The nanobody in this study covers a mostly helical patch on a plant protein, ABC transporter A family member 2. The patch mixes hydrophobic and polar side chains and takes in some neighboring loop residues. Nothing here has been made or tested, so all structures and binding effects are predictions.

Target sequence: MFAFDILWDALSGQEHLHLFASVKGLPPASITSIAEKSLAEVRLTEAAKMRAGSYSGGMKRRLRVAIALIGDPKLVILDEPTTGMDPITRRHVWDIINNAKKGRVIVLTTHSMEEADILSDRIGIMA

Starting nanobody: QVQLQESGGGLVQAGGSLRLSCAVSGIIFSKYIMYWYRQAPGKQRELVAIILPDGETKYADSAKGRFTISRDNTKNTVYLQMDNLKPEDTAVYYCNAFGDTDTYWGQGTQVTVSS

Computed backbone of the complex, before any changes:
Amino acid sequence: MFAFDILWDALSGQEHLHLFASVKGLPPASITSIAEKSLAEVRLTEAAKMRAGSYSGGMKRRLRVAIALIGDPKLVILDEPTTGMDPITRRHVWDIINNAKKGRVIVLTTHSMEEADILSDRIGIMA
Amino acid sequence: QVQLQESGGGLVQAGGSLRLSCAVSGIIFSKYIMYWYRQAPGKQRELVAIILPDGETKYADSAKGRFTISRDNTKNTVYLQMDNLKPEDTAVYYCNAFGDTDTYWGQGTQVTVSS
Repeated sequence: MFAFDILWDALSGQEHLHLFASVKGLPPASITSIAEKSLAEVRLTEAAKMRAGSYSGGMKRRLRVAIALIGDPKLVILDEPTTGMDPITRRHVWDIINNAKKGRVIVLTTHSMEEADILSDRIGIMA
Repeated sequence: QVQLQESGGGLVQAGGSLRLSCAVSGIIFSKYIMYWYRQAPGKQRELVAIILPDGETKYADSAKGRFTISRDNTKNTVYLQMDNLKPEDTAVYYCNAFGDTDTYWGQGTQVTVSS
């Protein structure tokens, strides 16, 4: 399995998802459509061809959410997944995360009590 | 017309080496992510190596330490140097280009590694 801890500034959002879908072994014939759907789900369709180095912090976070979910993994780790998002996009991403909880474990960190309340089934408080 | 043409495959004994080439025309090669995939009989096509437009590389675990992907933007060619070959490396090897929303595949070159 390839290690992928950071975004590559020179790649577009579409190129990231194509790359990660390829690494995850998704069928090559389906990869482009899966990548487009994943971008749409995190509201990055209009920025799909923009280099990630030009993304805002919020856009980078949305791209990381899409990357984390592609390939239907059993364990997903999300670090501050909606920080810096506008309220409408944040709610949409919360809905995506809530739906993604089926059949998998999602571990998230957040400083938002509202996010913790909406998304968490169990809460650990770091002191 | 976009063309990807692999070459350099063949029969080699275990422990040997081969260098695959993929000549690319019809695109702005320097802008594309280049991949090498392989497909053994009865198996799914699997990723082997990646080289980004800026030259950064990534490898599948099965290829690390034995295979090297490189590109020459002046010849519009991507290479796969394969060393210490094993029978399980036997497959058809494909080059693949992706950029923007476009994907292109070569027709493949056979690599056969005998024990």

Residues are numbered sequentially along each chain, without an antibody numbering scheme. Each candidate alters the best design so far and is compared with it, beginning with the starting nanobody.

What does F98L do? The binder's Phe98, in the CDR3 loop, rests against the target's Gln14, Glu15 and His18.

Prediction: The change is computed to be strongly unfavorable, and the binder cannot be placed reliably. Leucine is still hydrophobic, so the missing ingredient may be the broad, flat ring.

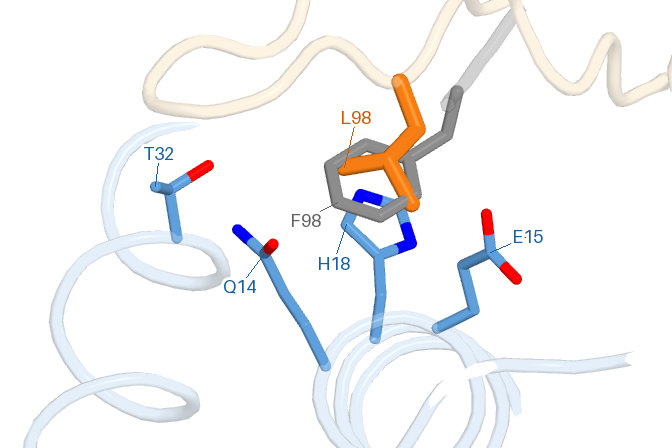
F98L near target Gln14, Glu15 and His18, with the old side chain gray, the new one orange and target residues blue. Only one of the repeated predictions is pictured each time, with dashes for its possible hydrogen bonds; the text follows the consensus of the predictions, so the two can differ.

How does F98S fare, putting a small hydroxyl side chain against those three target residues?

Prediction: It too is computed to be strongly unfavorable, with an uncertain pose. Serine probably leaves much of that surface uncovered.

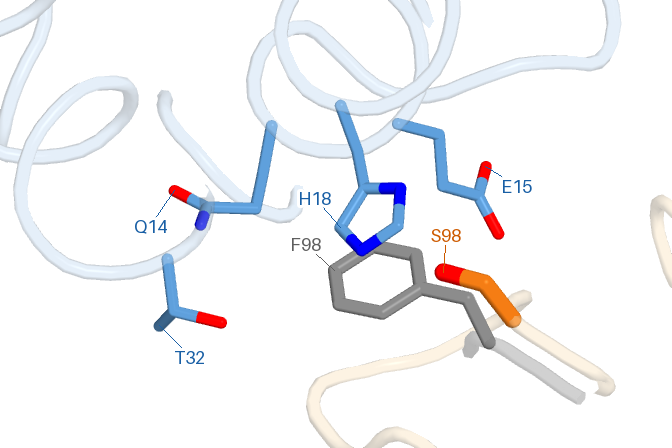
F98S beside target Gln14, Glu15 and His18.

What about D54F, D100Y and T101L together? In the binder, Asp54 of CDR2 grazes target Ala10, and Thr101 of CDR3 grazes target Thr32 and Lys49. Asp100 hydrogen-bonds through its backbone to target Glu15, bringing two negative charges close.

Prediction: The trio is computed to be unfavorable. No dependable pose emerges to show which of the bulkier side chains is responsible.

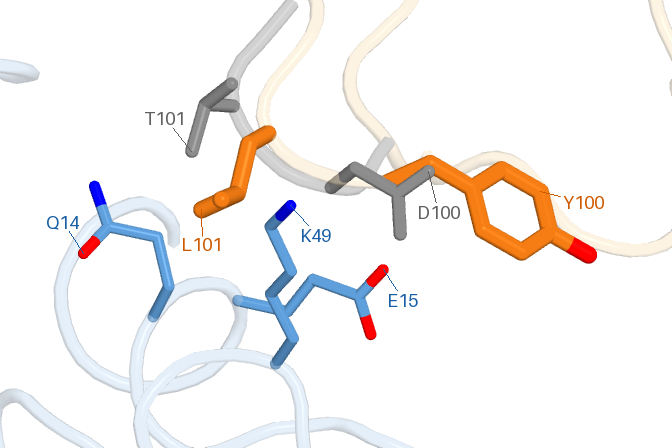
D100Y and T101L near target Gln14, Glu15 and Lys49.

What follows from Y35T, K58D and F98H? Besides Phe98, this replaces the binder's Tyr35 in CDR1, which hydrogen-bonds to target His18 and lies against it and Leu19, and Lys58 in CDR2, which touches target Phe2 and Trp8.

Prediction: The computed effect is strongly unfavorable, and the pose is unresolved. Altering both rings around target His18 may contribute, but the changes cannot be separated.

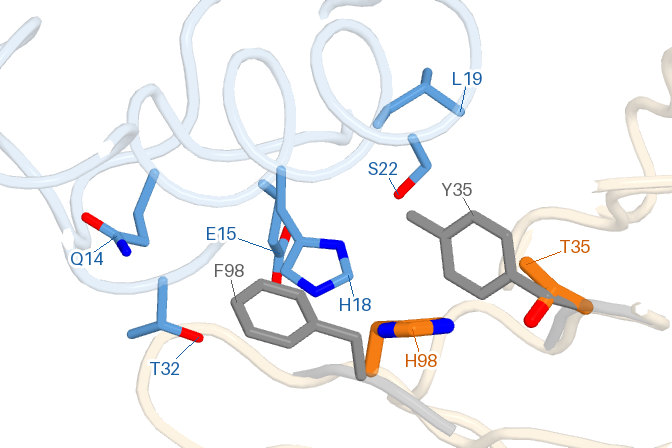
F98H and Y35T, overlaid on the earlier pose, near target Glu15, His18 and Leu19.

How does F98N compare, with an amide where the ring meets target Gln14, Glu15 and His18?

Prediction: It is computed to be unfavorable. Asn98 keeps only the His18 contact, and the binder's Ile33 also loses touch with target Glu15. This suggests that the ring helps seat neighboring residues too.

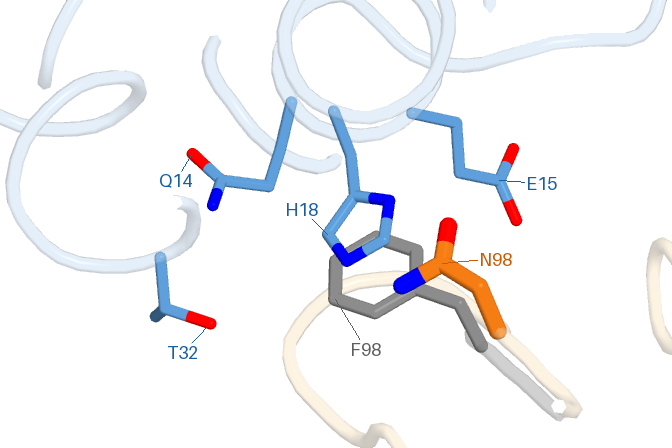
F98N beside target Gln14, Glu15 and His18.

What happens with Y35V, F98Y and D100N? These alter the two binder rings touching target His18 and remove the charge beside target Glu15.

Prediction: The set is computed to be strongly unfavorable, with no trustworthy placement. Valine cannot make the hydrogen bond of Tyr35, though either companion change could also be costly.

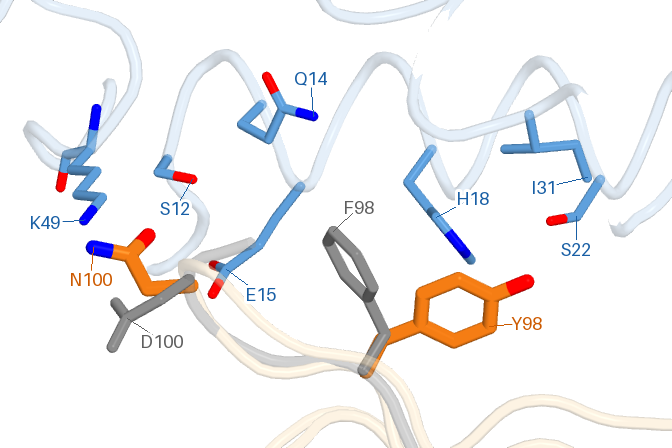
F98Y and D100N, overlaid on the earlier pose, near target Gln14, Glu15 and His18.

And F98T, which sets a short, branched side chain against target Gln14, Glu15 and His18?

Prediction: Threonine is computed to be unfavorable, and its pose is doubtful. It probably covers too little, though the contacts do not explain why it and asparagine cost less than leucine or serine.

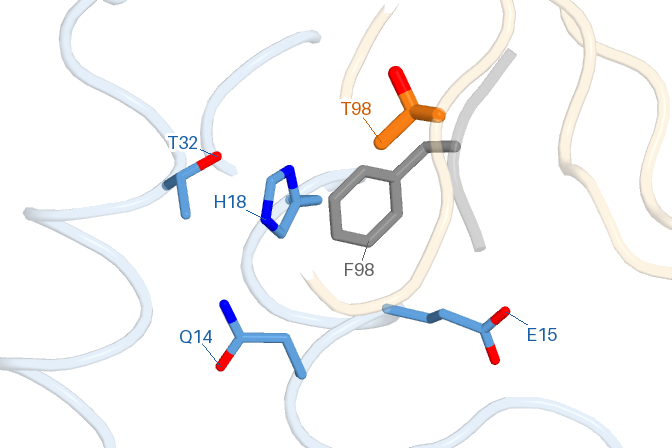
F98T beside target Gln14, Glu15 and His18.

What do L52W, P53Y and E56L do in CDR2? The binder's Leu52 touches target Trp8 and Leu11, Pro53 brushes that leucine, and Glu56 both contacts and hydrogen-bonds to the tryptophan.

Prediction: Together they are computed to be strongly unfavorable. The model finds no convincing arrangement, so crowding by two large rings is only a guess.

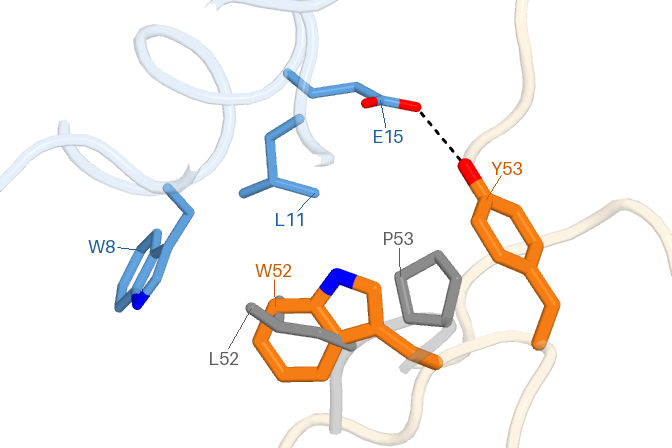
L52W and P53Y near target Trp8, Leu11 and Glu15.

Where does F98M land, offering a flexible hydrophobic chain to target Gln14, Glu15 and His18?

Prediction: Methionine is computed to be strongly unfavorable and leaves the pose unsettled. As with leucine, hydrophobicity alone seems insufficient.

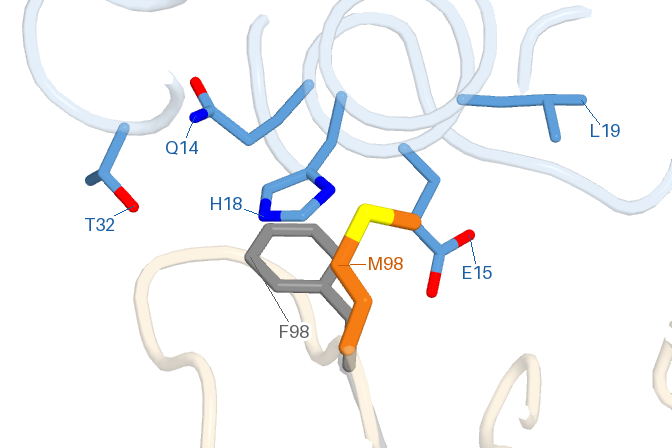
F98M beside target Gln14, Glu15 and His18.

What comes of E56F, G99S and T103E? The binder's Glu56 hydrogen-bonds to target Trp8, while in CDR3, Gly99 and Thr103 only skim target Glu15 and His18, respectively.

Prediction: The combination is computed to be favorable and becomes the best design so far. Phe56 gives up the hydrogen bond but lies against target Trp8, a plausible aromatic pairing. Ser99 gains a hydrogen bond to target Glu15, and Glu103 gains one to target His18. Any of these could contribute, and all three changes carry forward.

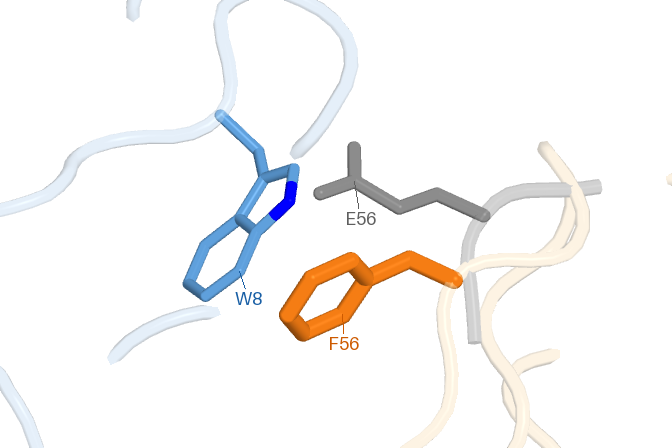
E56F beside target Trp8.

How about D100L? The binder's Asp100 still makes its backbone hydrogen bond to target Glu15, with their like charges close.

Prediction: The change is computed to be neutral and is not kept. Leu100 preserves the bond and touches target Lys49. The nearby negative charges apparently cost little.

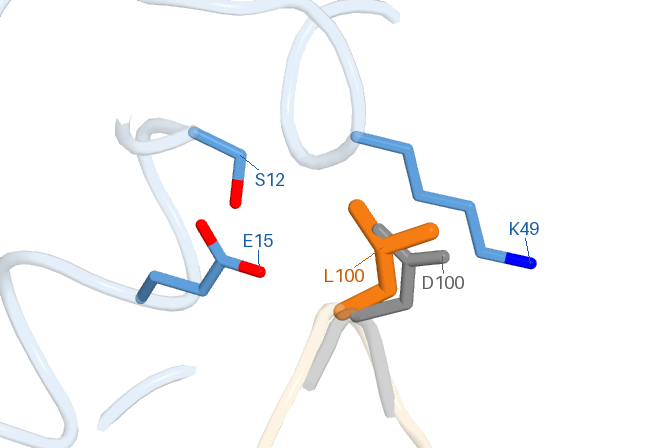
D100L near target Ser12, Glu15 and Lys49.

What is the effect of K58I? In the current model, the binder's Lys58 leans on target Val23.

Prediction: Isoleucine is computed to be favorable, giving a new best design so far. It touches the same valine, and a compact hydrocarbon probably suits that nonpolar neighbor better than a charged, flexible chain does.

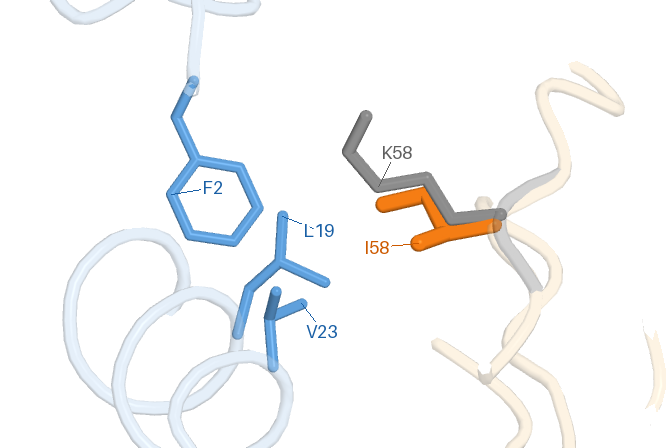
K58I near target Phe2, Leu19 and Val23.

What does F98K bring, with a positive charge replacing the ring on target Gln14, Glu15 and His18?

Prediction: It is computed to be strongly unfavorable, with no reliable pose. Any attraction to the glutamate seems unable to make up for the ring.

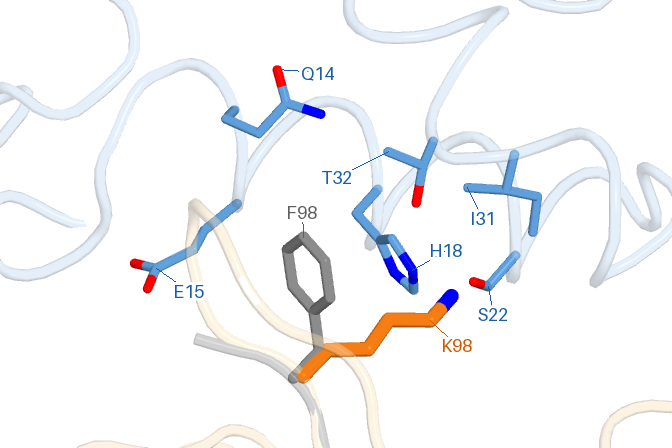
F98K, overlaid on the earlier pose, near target Gln14, Glu15 and His18.

How do Y35E, L52W and F98Y combine? The binder's Tyr35 now touches target Ser22 as well as bonding to His18, Leu52 meets target Trp8, Leu11 and Leu19, and Phe98 keeps its three partners.

Prediction: The computed result is strongly unfavorable, and the placement is uncertain. Three well-packed residues change at once, so none can be singled out.

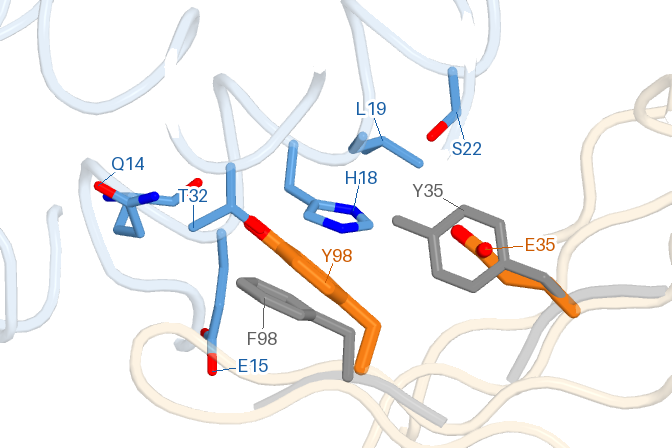
F98Y and Y35E, overlaid on the earlier pose, near target Glu15, His18 and Ser22.

What about T101K, where the binder's threonine now rests on target Lys49?

Prediction: It is computed to make little difference and is set aside. Lys101 touches target Gln14 as well as Lys49, but the added contact brings no clear gain.

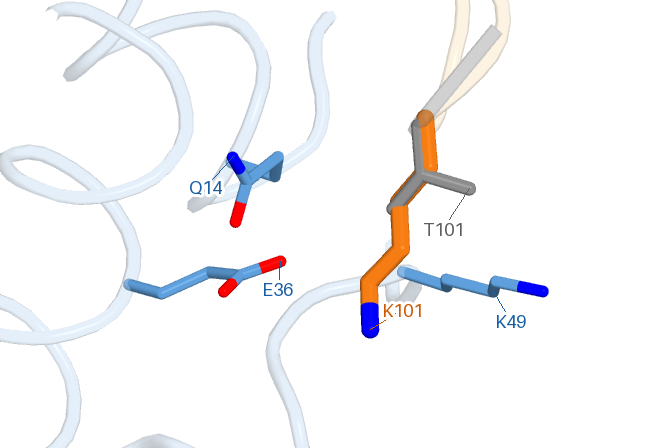
T101K near target Gln14, Glu36 and Lys49.

What do I33T, D54E and S99G amount to? The binder's Ile33, in CDR1, contacts target Leu11 and Glu15, Asp54 grazes target Trp8, and Ser99 hydrogen-bonds to target Glu15.

Prediction: The set is computed to be neutral and is not adopted. Thr33 and Gly99 make only faint contact, while Glu54 gains a hydrogen bond to target Trp8. Gains and losses may cancel, or all may be small.

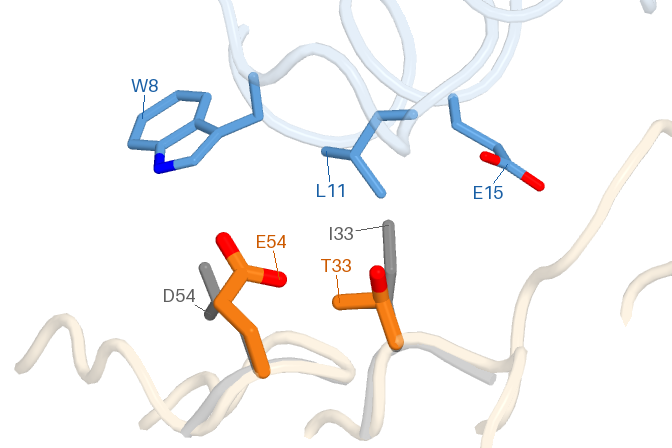
I33T and D54E near target Trp8, Leu11 and Glu15.

And P53N, S99G and D100T? The binder's Pro53 now sits against target Leu11, while Ser99 and the Asp100 backbone both hydrogen-bond to target Glu15.

Prediction: The computed effect is again neutral, so the best design so far stays. Asn53 and Gly99 loosen their contacts, while Thr100 keeps the backbone bond and reaches target Lys49. The serine's hydrogen bond appears dispensable in this combination too.

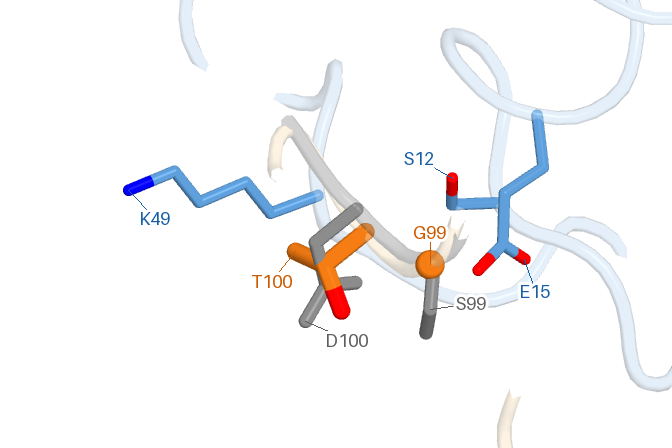
D100T and S99G near target Ser12, Glu15 and Lys49.

What does T101R do at the binder's contact with target Lys49?

Prediction: Arginine is computed to be about even with threonine and is not retained. It forms a salt bridge with target Glu36 but also presses against the positive Lys49, which may offset the benefit.

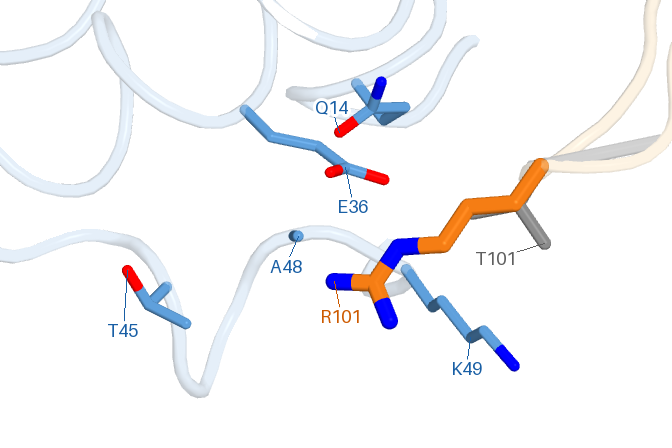
T101R near target Glu36, Ala48 and Lys49.

The best design overall carries E56F, K58I, G99S and T103E. It is computed to be much more favorable than the start, with moderate confidence in the modelled interface.

Final nanobody: QVQLQESGGGLVQAGGSLRLSCAVSGIIFSKYIMYWYRQAPGKQRELVAIILPDGFTIYADSAKGRFTISRDNTKNTVYLQMDNLKPEDTAVYYCNAFSDTDEYWGQGTQVTVSS

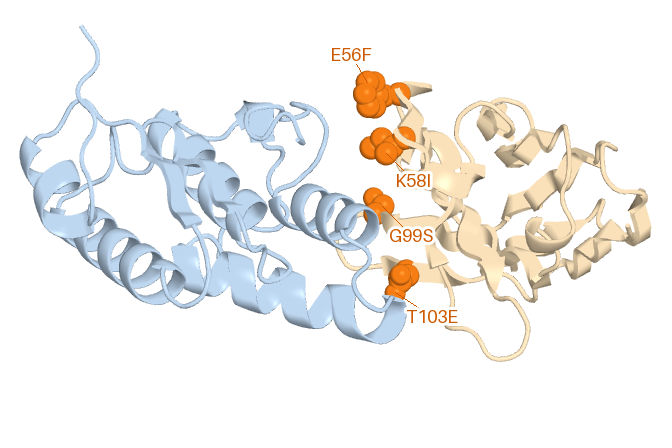
The final complex, with the target pale blue, the binder pale orange and side chains that differ from the start as orange spheres.

For this target, the predictions most clearly favor phenylalanine at binder position 98, spanning target Gln14, Glu15 and His18. Every replacement tried alone, whether hydrophobic, polar or charged, is computed to be unfavorable. Tyr35 and Leu52 also look worth keeping, although they are only changed in groups. The framework's Tyr37 and Trp105 contact target Ser22 and Pro28, respectively, but are never varied.

The predictions also favor hydrophobic isoleucine at binder position 58, against target Val23. As a set, they favor an aromatic ring at 56 on target Trp8, serine at 99 and glutamate at 103, which bonds to target His18, though the serine may be optional. Binder positions 100 and 101 accept several side chains without computed gain. The models advise against losing the rings around target His18 and, more tentatively, against adding bulk at binder positions 52 and 53.